# Side-chain edits to an antibody Fv against a ribonuclease 3 domain

## The starting design

The starting design is an antibody Fv that sits across helices, strands and connecting loops of the double-stranded RNA-binding (DRBM) domain of ribonuclease 3 from *Syntrophobacter fumaroxidans*. All structures and binding effects are computed rather than measured.

Target: DYKTQLQELTQARYKLTPVYVLDREEGPDHDKTFHMNVVLEGQVLAGGSGKSKKDAQQAAAEKALQIIAA

Starting design: VH: QVQLVQSGAEVKKPGASVKVSCKASGYTFTSGAMHWVRQAPGQGLEWIGYIFPILNVTYYNQKFKNRVTMTRDTSTSTAYMELSRLRSEDTAVYYCARDYNVRGRFISYFDIWGQGTTLTVSS VL: DIQMTQSPSSLSASVGDRVTITCKASQSLSKRGDNLLNWYQQKPGKAPKLLIYAASSLQSGVPSRFSGSGSGTDFTLTISPVQAEDFATYYCQQDLQLPTTFGAGTKLELK

The predicted pose of the binder on its target:
Amino acid sequence: DYKTQLQELTQARYKLTPVYVLDREEGPDHDKTFHMNVVLEGQVLAGGSGKSKKDAQQAAAEKALQIIAA
Amino acid sequence: QVQLVQSGAEVKKPGASVKVSCKASGYTFTSGAMHWVRQAPGQGLEWIGYIFPILNVTYYNQKFKNRVTMTRDTSTSTAYMELSRLRSEDTAVYYCARDYNVRGRFISYFDIWGQGTTLTVSS
Amino acid sequence: DIQMTQSPSSLSASVGDRVTITCKASQSLSKRGDNLLNWYQQKPGKAPKLLIYAASSLQSGVPSRFSGSGSGTDFTLTISPVQAEDFATYYCQQDLQLPTTFGAGTKLELK
Repeated sequence: DYKTQLQELTQARYKLTPVYVLDREEGPDHDKTFHMNVVLEGQVLAGGSGKSKKDAQQAAAEKALQIIAA
Repeated sequence: QVQLVQSGAEVKKPGASVKVSCKASGYTFTSGAMHWVRQAPGQGLEWIGYIFPILNVTYYNQKFKNRVTMTRDTSTSTAYMELSRLRSEDTAVYYCARDYNVRGRFISYFDIWGQGTTLTVSS
Repeated sequence: DIQMTQSPSSLSASVGDRVTITCKASQSLSKRGDNLLNWYQQKPGKAPKLLIYAASSLQSGVPSRFSGSGSGTDFTLTISPVQAEDFATYYCQQDLQLPTTFGAGTKLELK
């Protein structure tokens, strides 16, 4: 679970916890795409999208992990 | 070999600002946080804050939050700390220190330190 | 903030002695089985040097005459036997939460 991995990493390295903020929704009501940002101490780390807010958060967390690990 | 080399001593008047540099070599500068710690004459160690260079994420000790800015230049592997509105009690040696983080655990410590930069603030 | 209380503030010893320095935290430093307490040595005019991390783990290159013990809120640095190069000031540091904080230091002097 990428959200859990990111939380563990940021708490271990920075003693901070990420928060997830909705950026936008798009598409028809029955088939929406959600765009979420993951934020650490006011800094946007990455964004992600998915068919639910949960999926968008997992996508954002995965991208943030890739940036931090790079 | 891992090394942190800091800029030279500074003498400032109250109300001025100072910017100290810390050049890293021998490791990937963007891989971990850089911390700043100061030590007033005859006193102990006081943590000022950190910067994580790859994301420019900073966190400051609340004592300094309105007077300190930490920045970096990844092209030169250099971290900077600027302290503004200086007071006589800011007279101290300022150290940068690399945060070593044990992978997969919450254990961390300052394994490499710069040589220190002496700041004297006097009228 | 977590307060760190070191004792004694200073002590004198001869080469060959066994010395203990204590550090007490205002709250437990335990997290998932690790004790997030580090020890540093500092000689005059020099930057601190890491000795012990996670309460009891000896840093690479540090002589085995240095050892750390303790858990929760109470920690001890032991130097046995003391050598001439060990006269310095010793600091503990909690690394559980921000701001990370240090003890006031213990100065070890030659008797």

Numbering is sequential along each chain. Binder residues carry a VH or VL label, and unlabelled residues belong to the target.

VH Tyr50 and VH Phe52 flank Tyr14, while neighbouring residues cover Leu16, Glu41, Gln43, Leu45, Ile67 and Ile68. CDR-H3 lies along the helix at Gln11, Ala12 and Arg13, and VL forms salt bridges with Glu8 and Lys15. Each candidate is compared with the parent sequence, the best design so far, and only improvements are carried forward.

## VH Y50I and F52W

VH Tyr50 contacts Tyr14 and hydrogen-bonds to its backbone, while VH Phe52 touches Tyr14 and Ile68. The Y50I/F52W variant is predicted to bind no differently. Isoleucine makes no lasting contact, but tryptophan meets Tyr14 and Leu16, and VH Leu55 reaches Tyr14, which may compensate.

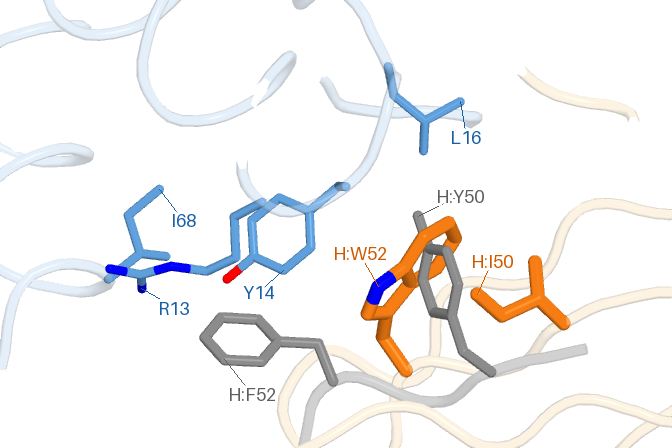
VH Y50I and F52W near Tyr14, Leu16 and Ile68, with old side chains gray, new ones orange and target residues blue. The close-ups each come from a single predicted structure, whose polar contacts are dashed; only those that persist from model to model count as bonds in the text.

## VH N101G and VL L98I

VH Asn101 hydrogen-bonds to the Ala12 backbone and touches Arg13, and VL Leu98 rests against Lys15. Together, N101G and L98I weaken predicted binding. The complex cannot be modelled reliably, so the cause is uncertain, although glycine has no side chain to offer the helix.

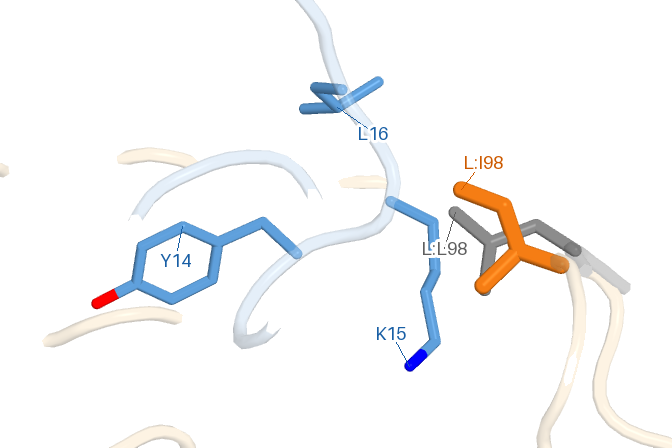
VL L98I beside Tyr14, Lys15 and Leu16.

## VH A33P and I54R

VH Ala33 has no stable target contact, and VH Ile54 only grazes Ile67. There is reason to expect that A33P with I54R makes binding stronger, and both enter the parent sequence. Proline lies against Tyr14, while arginine contacts Ile68 and Ala70 and hydrogen-bonds to their backbones. Either could help: proline adds a rigid nonpolar surface, and arginine suits the free carbonyls at a helix end.

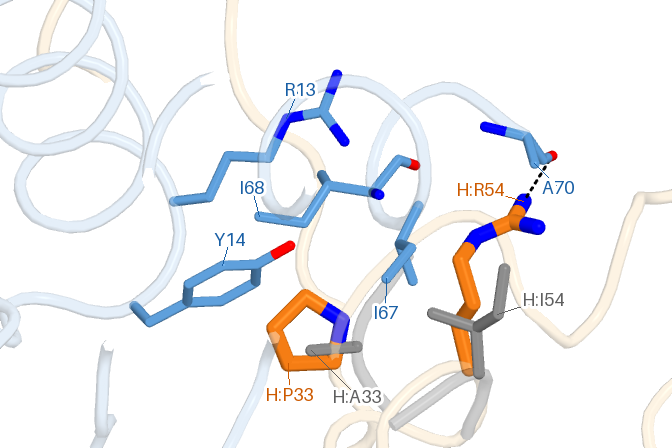
VH A33P and I54R with Tyr14, Ile68 and Ala70.

## VH S31A and F106I

VH Ser31 brushes Arg13, and VH Phe106 covers Gln11 and Ala12. When S31A and F106I are introduced, predicted affinity falls. Both new residues form backbone hydrogen bonds, to Arg13 and Lys15 respectively, but isoleucine covers Ala12 without Gln11. VH Asn101 also loses its Ala12 bond, and VL Asp95 its packing against Lys15. These losses plausibly outweigh the gains.

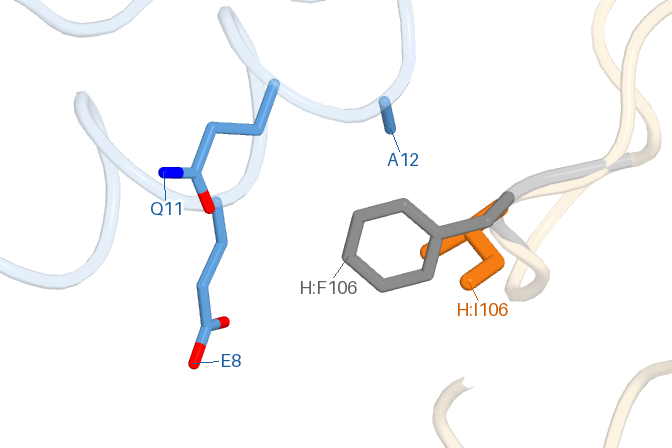
VH F106I beside Glu8, Gln11 and Ala12.

## VH V57Y and T58N

VH Val57 rests on Gln43, and VH Thr58 scarcely reaches Glu41. The V57Y/T58N variant is predicted to bind worse. Tyrosine adds contacts with Leu16 and Leu40, including a hydrogen bond to the Leu40 backbone. However, VH Asn101 loses its Ala12 bond and VL Asp95 its Lys15 packing, suggesting that the larger ring shifts the Fv.

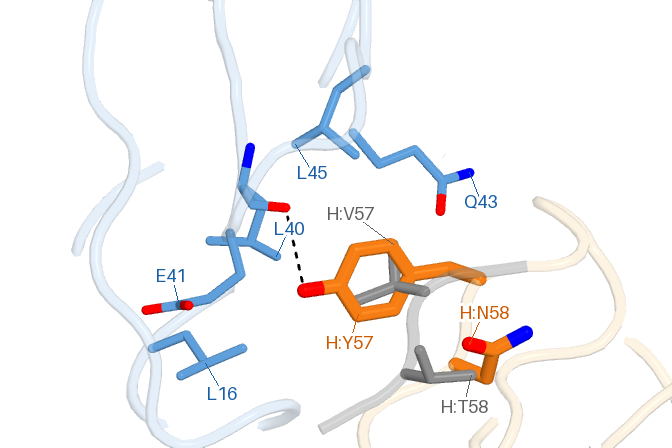
VH V57Y and T58N near Leu16, Leu40, Glu41 and Gln43.

## VH F52L and V57I

In the parent sequence, VH Phe52 contacts Tyr14 and VH Val57 contacts Gln43. F52L with V57I greatly strengthens predicted binding, and both are kept. Leucine stays against Tyr14, and isoleucine extends to Leu40 and Glu41, although VH Arg54 loses its Ile68 hydrogen bond. A better aliphatic fit is plausible, but the individual contributions are unresolved.

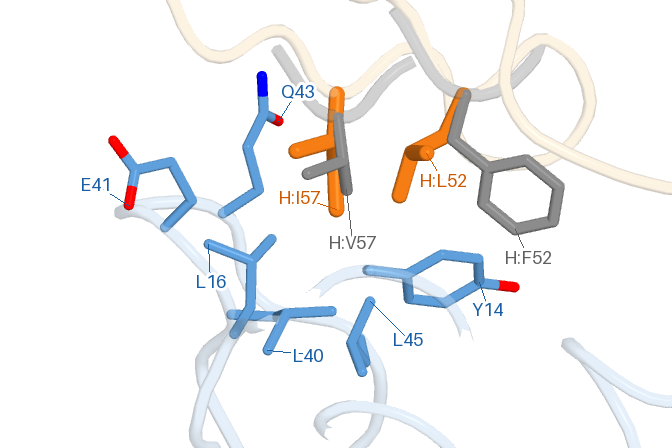
VH F52L and V57I with Tyr14, Leu40, Glu41 and Gln43.

## VL D95L and L96T

VL Asp95 forms a salt bridge with Lys15, which VL Leu96 only skims. D95L with L96T is expected to make binding neither stronger nor weaker. The new leucine still touches Lys15, and threonine remains peripheral. A new hydrogen bond from VH Ser108 to Lys15 may offset the lost charge pair.

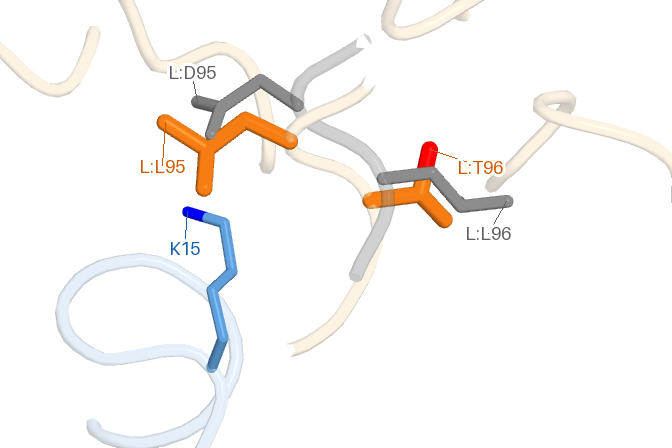
VL D95L and L96T beside Lys15.

## VH L55V and VL D95E

VH Leu55 contacts Leu45, and VL Asp95 pairs with Lys15. With L55V and D95E in place, predicted affinity holds. Valine still reaches Leu45 and glutamate keeps the salt bridge, so the essential chemistry appears preserved.

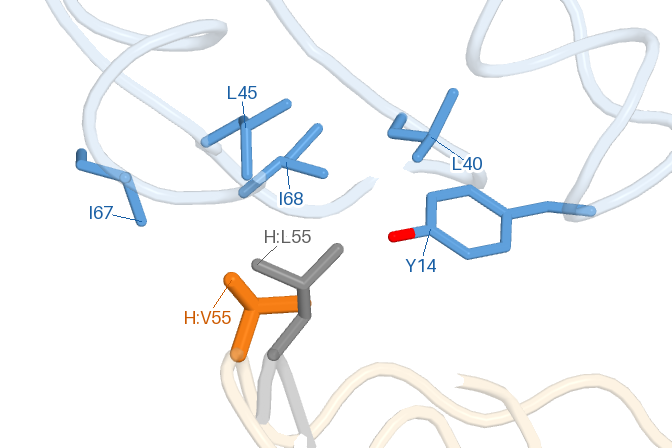
VH L55V near Leu45, Ile67 and Ile68.

## VH N101Q and VL R32K

VH Asn101 bonds to the Ala12 backbone, and VL Arg32 pairs with Glu8. For the N101Q/R32K variant, modelled binding is worse. Lysine retains the salt bridge, whereas glutamine touches Arg13 but loses the hydrogen bond. Its extra methylene probably carries the amide out of position.

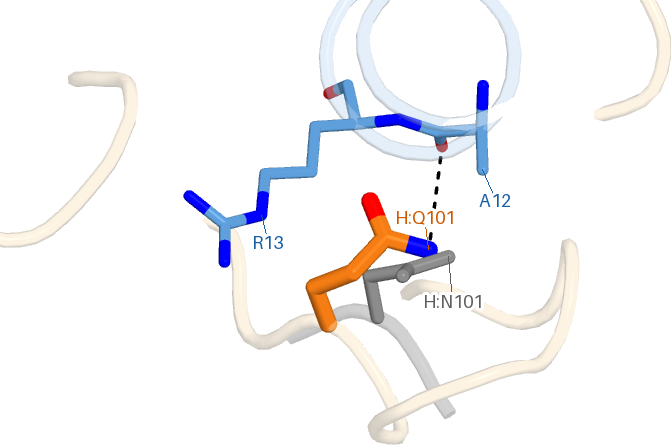
VH N101Q beside Ala12 and Arg13.

## VL Q97E and L98D

VL Leu98 lies against Lys15, which VL Gln97 hardly reaches. Q97E with L98D sharply weakens predicted binding. No dependable structure emerges to explain this, but placing two carboxylates at the interface may cost more in lost hydration than the nearby lysine repays.

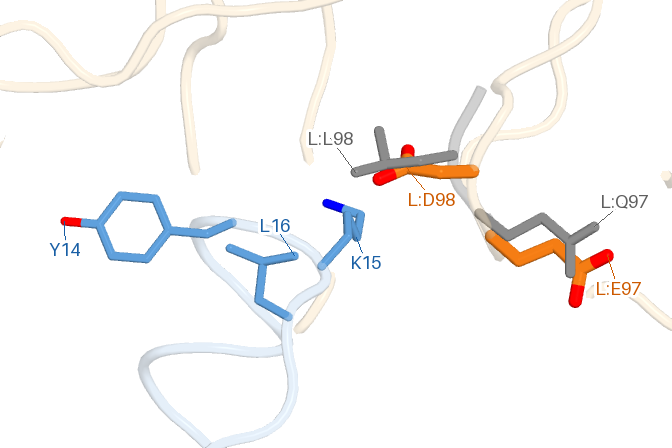
VL Q97E and L98D near Tyr14, Lys15 and Leu16.

## VH L55V and Y59K

VH Leu55 touches Leu45, and VH Tyr59 spans Leu16 and Glu41. There is reason to expect that L55V with Y59K leaves binding about the same. Valine keeps the Leu45 contact, and lysine trades the ring's packing for a salt bridge with Glu41, apparently an even exchange.

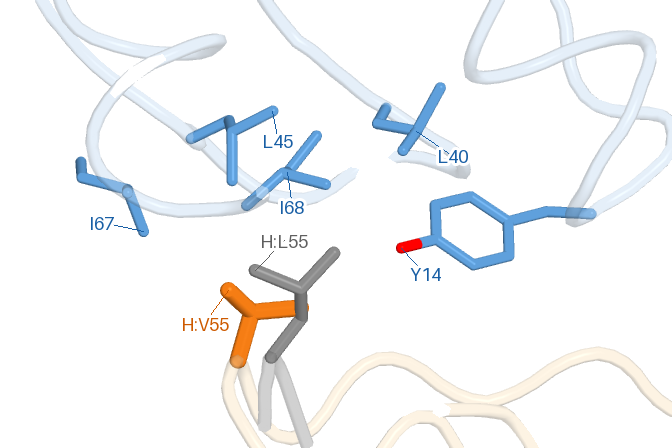
VH L55V with Leu40, Leu45 and Ile68.

## VH I57L and R105I

VH Ile57 fits against Leu40, Glu41 and Gln43, while VH Arg105 grazes Ala12. When I57L and R105I are introduced, predicted affinity falls steeply. The Fv cannot be placed with confidence, so contacts cannot distinguish the effect of altered branching from that of lost charge.

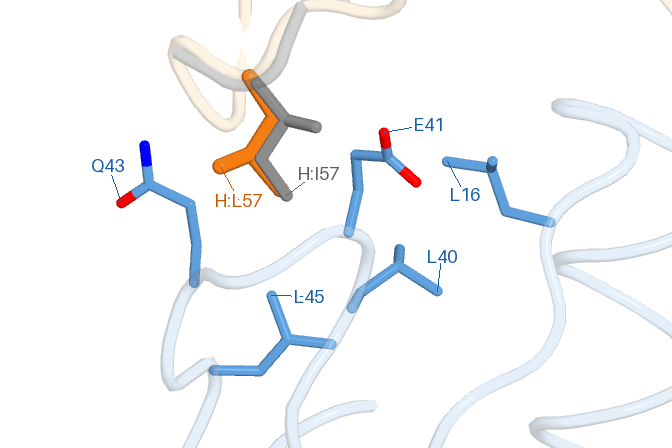
VH I57L laid onto the parent sequence's pose, near Leu40, Glu41 and Gln43.

## VH P33S and VL L96N

VH Pro33 contacts Tyr14, and VL Leu96 lies at the fringe of Lys15. The P33S/L96N variant is predicted to bind far worse. Serine loses Tyr14 and asparagine stays marginal, while the VH Asn101 bond to Ala12 and the VL Asp95 packing against Lys15 disappear. Proline may therefore help seat the wider interface, although its effect is not isolated.

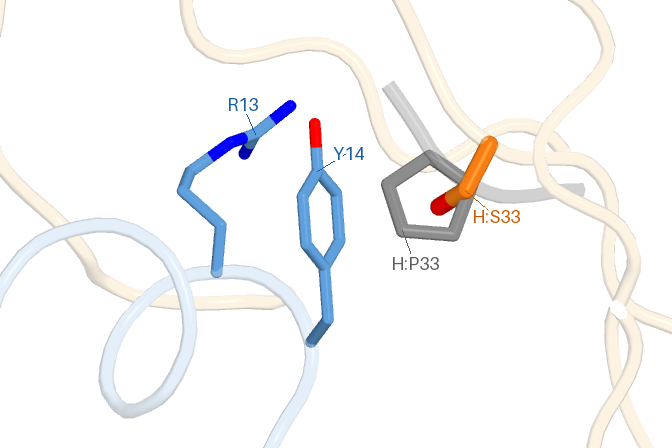
VH P33S beside Arg13 and Tyr14.

## VH R105S and VL R32K

VH Arg105 lightly touches Ala12, and VL Arg32 pairs with Glu8. R105S with R32K leaves predicted binding essentially unchanged. Serine remains peripheral, and here lysine has no persistent contact, suggesting that the Glu8 salt bridge contributes little.

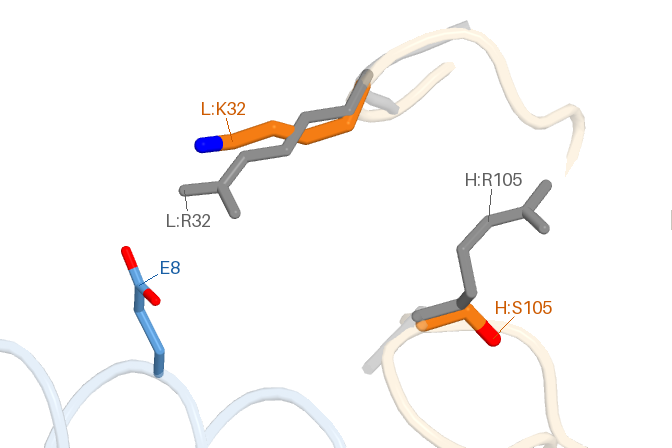
VH R105S and VL R32K, with Glu8 drawn.

## VH S108F and VL D95P

VH Ser108 brushes Ala12 and Lys15, and VL Asp95 pairs with Lys15. S108F with D95P is expected to make binding much weaker. The modelled arrangement is too uncertain to interpret, though phenylalanine might crowd the interface or proline might distort CDR-L3.

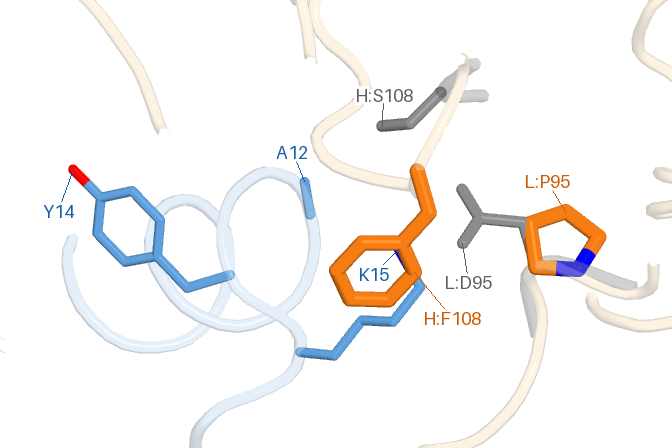
VH S108F and VL D95P laid onto the parent sequence's pose, near Ala12, Tyr14 and Lys15.

## VH N101Q and VL Q97E

VH Asn101 engages Ala12 and Arg13, while VL Gln97 skims Lys15. With N101Q and Q97E in place, predicted affinity falls. Glutamate stays marginal and VH Ser108 gains a hydrogen bond to Lys15, but glutamine again misses the Ala12 backbone. The repeated loss suggests that amide reach matters here.

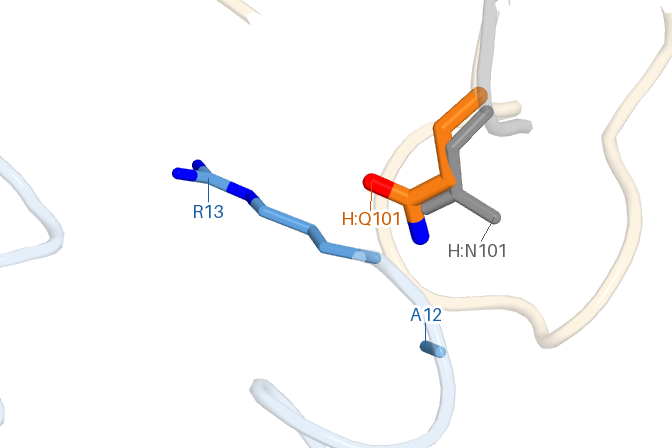
VH N101Q with Ala12 and Arg13.

## VL L96K and L98D

VL Leu98 contacts Lys15, and VL Leu96 only just reaches it. For the L96K/L98D variant, modelled binding is far worse. Both replacements keep similar contacts, and VH Leu55 loses Leu45, which hardly explains so large a drop. Both candidates containing L98D fare badly, suggesting that aspartate is poorly tolerated there.

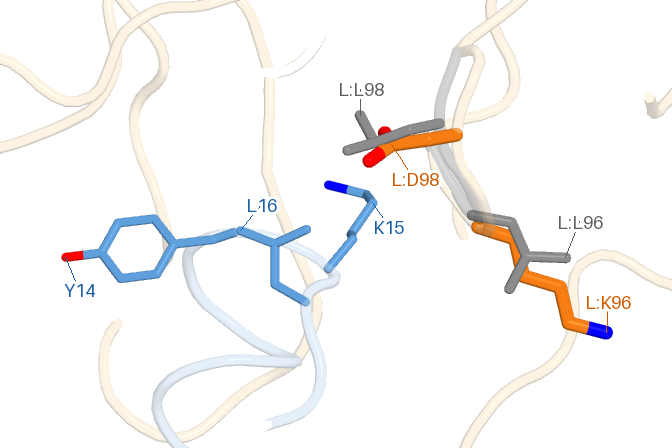
VL L96K and L98D near Tyr14, Lys15 and Leu16.

## VH I57V and R103E

VH Ile57 touches Leu40, Glu41 and Gln43, whereas VH Arg103 has no lasting target contact. I57V with R103E strengthens predicted binding, and both are kept. Valine retains only Gln43, but glutamate forms a salt bridge with Arg13, and VL Asp95 gains a backbone hydrogen bond to Lys15. Turning possible repulsion into attraction is a plausible explanation, although neither edit is tested alone.

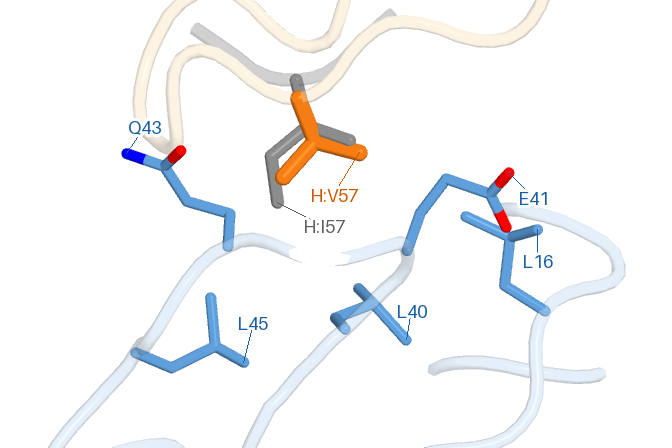
VH I57V beside Leu40, Glu41 and Gln43.

## The design carrying VH A33P, F52L, I54R and R103E

The last candidate is the best overall, with a confidently modelled interface and far better predicted binding than the start. VH position 57 has returned to its starting valine, and VL is unchanged.

Final design: VH: QVQLVQSGAEVKKPGASVKVSCKASGYTFTSGPMHWVRQAPGQGLEWIGYILPRLNVTYYNQKFKNRVTMTRDTSTSTAYMELSRLRSEDTAVYYCARDYNVEGRFISYFDIWGQGTTLTVSS VL: DIQMTQSPSSLSASVGDRVTITCKASQSLSKRGDNLLNWYQQKPGKAPKLLIYAASSLQSGVPSRFSGSGSGTDFTLTISPVQAEDFATYYCQQDLQLPTTFGAGTKLELK

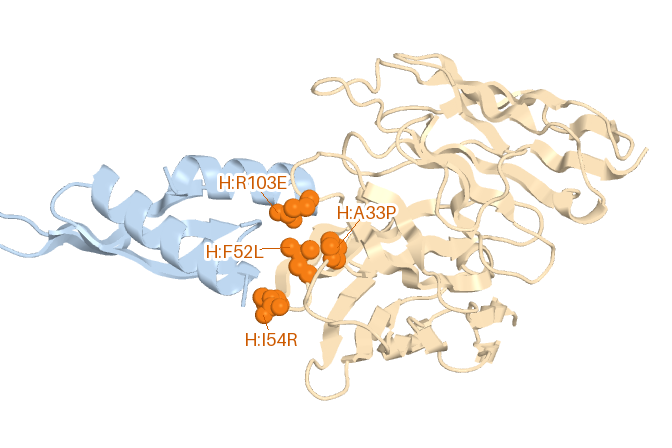
The final complex, with the target pale blue, the binder pale orange and side chains that differ from the start as orange spheres.

## What the target wants from a binder

Because the edits come in pairs, preferences at single positions remain inferences. The predictions favor enclosing Tyr14 with VH Pro33, VH Tyr50 and VH Leu52. Along the same helix, they favor a short amide at VH 101 for the Ala12 backbone, an acid at VH 103 for Arg13, and an aromatic ring at VH 106 over Gln11 and Ala12. Arginine at VH 54 suits the backbone of Ile68 and Ala70, valine or isoleucine at VH 57 suits the surface at Gln43, and leucine at VL 98 suits the aliphatic part of Lys15.

There is more latitude at VH 55 and VH 59, and in the VL salt bridges to Glu8 and Lys15. The predictions disfavor designs carrying serine at VH 33, tyrosine or leucine at VH 57, glycine or glutamine at VH 101, isoleucine at VH 106, or VH Phe108 together with VL Pro95. They also argue against aspartate at VL 98, despite the positive charge beside it.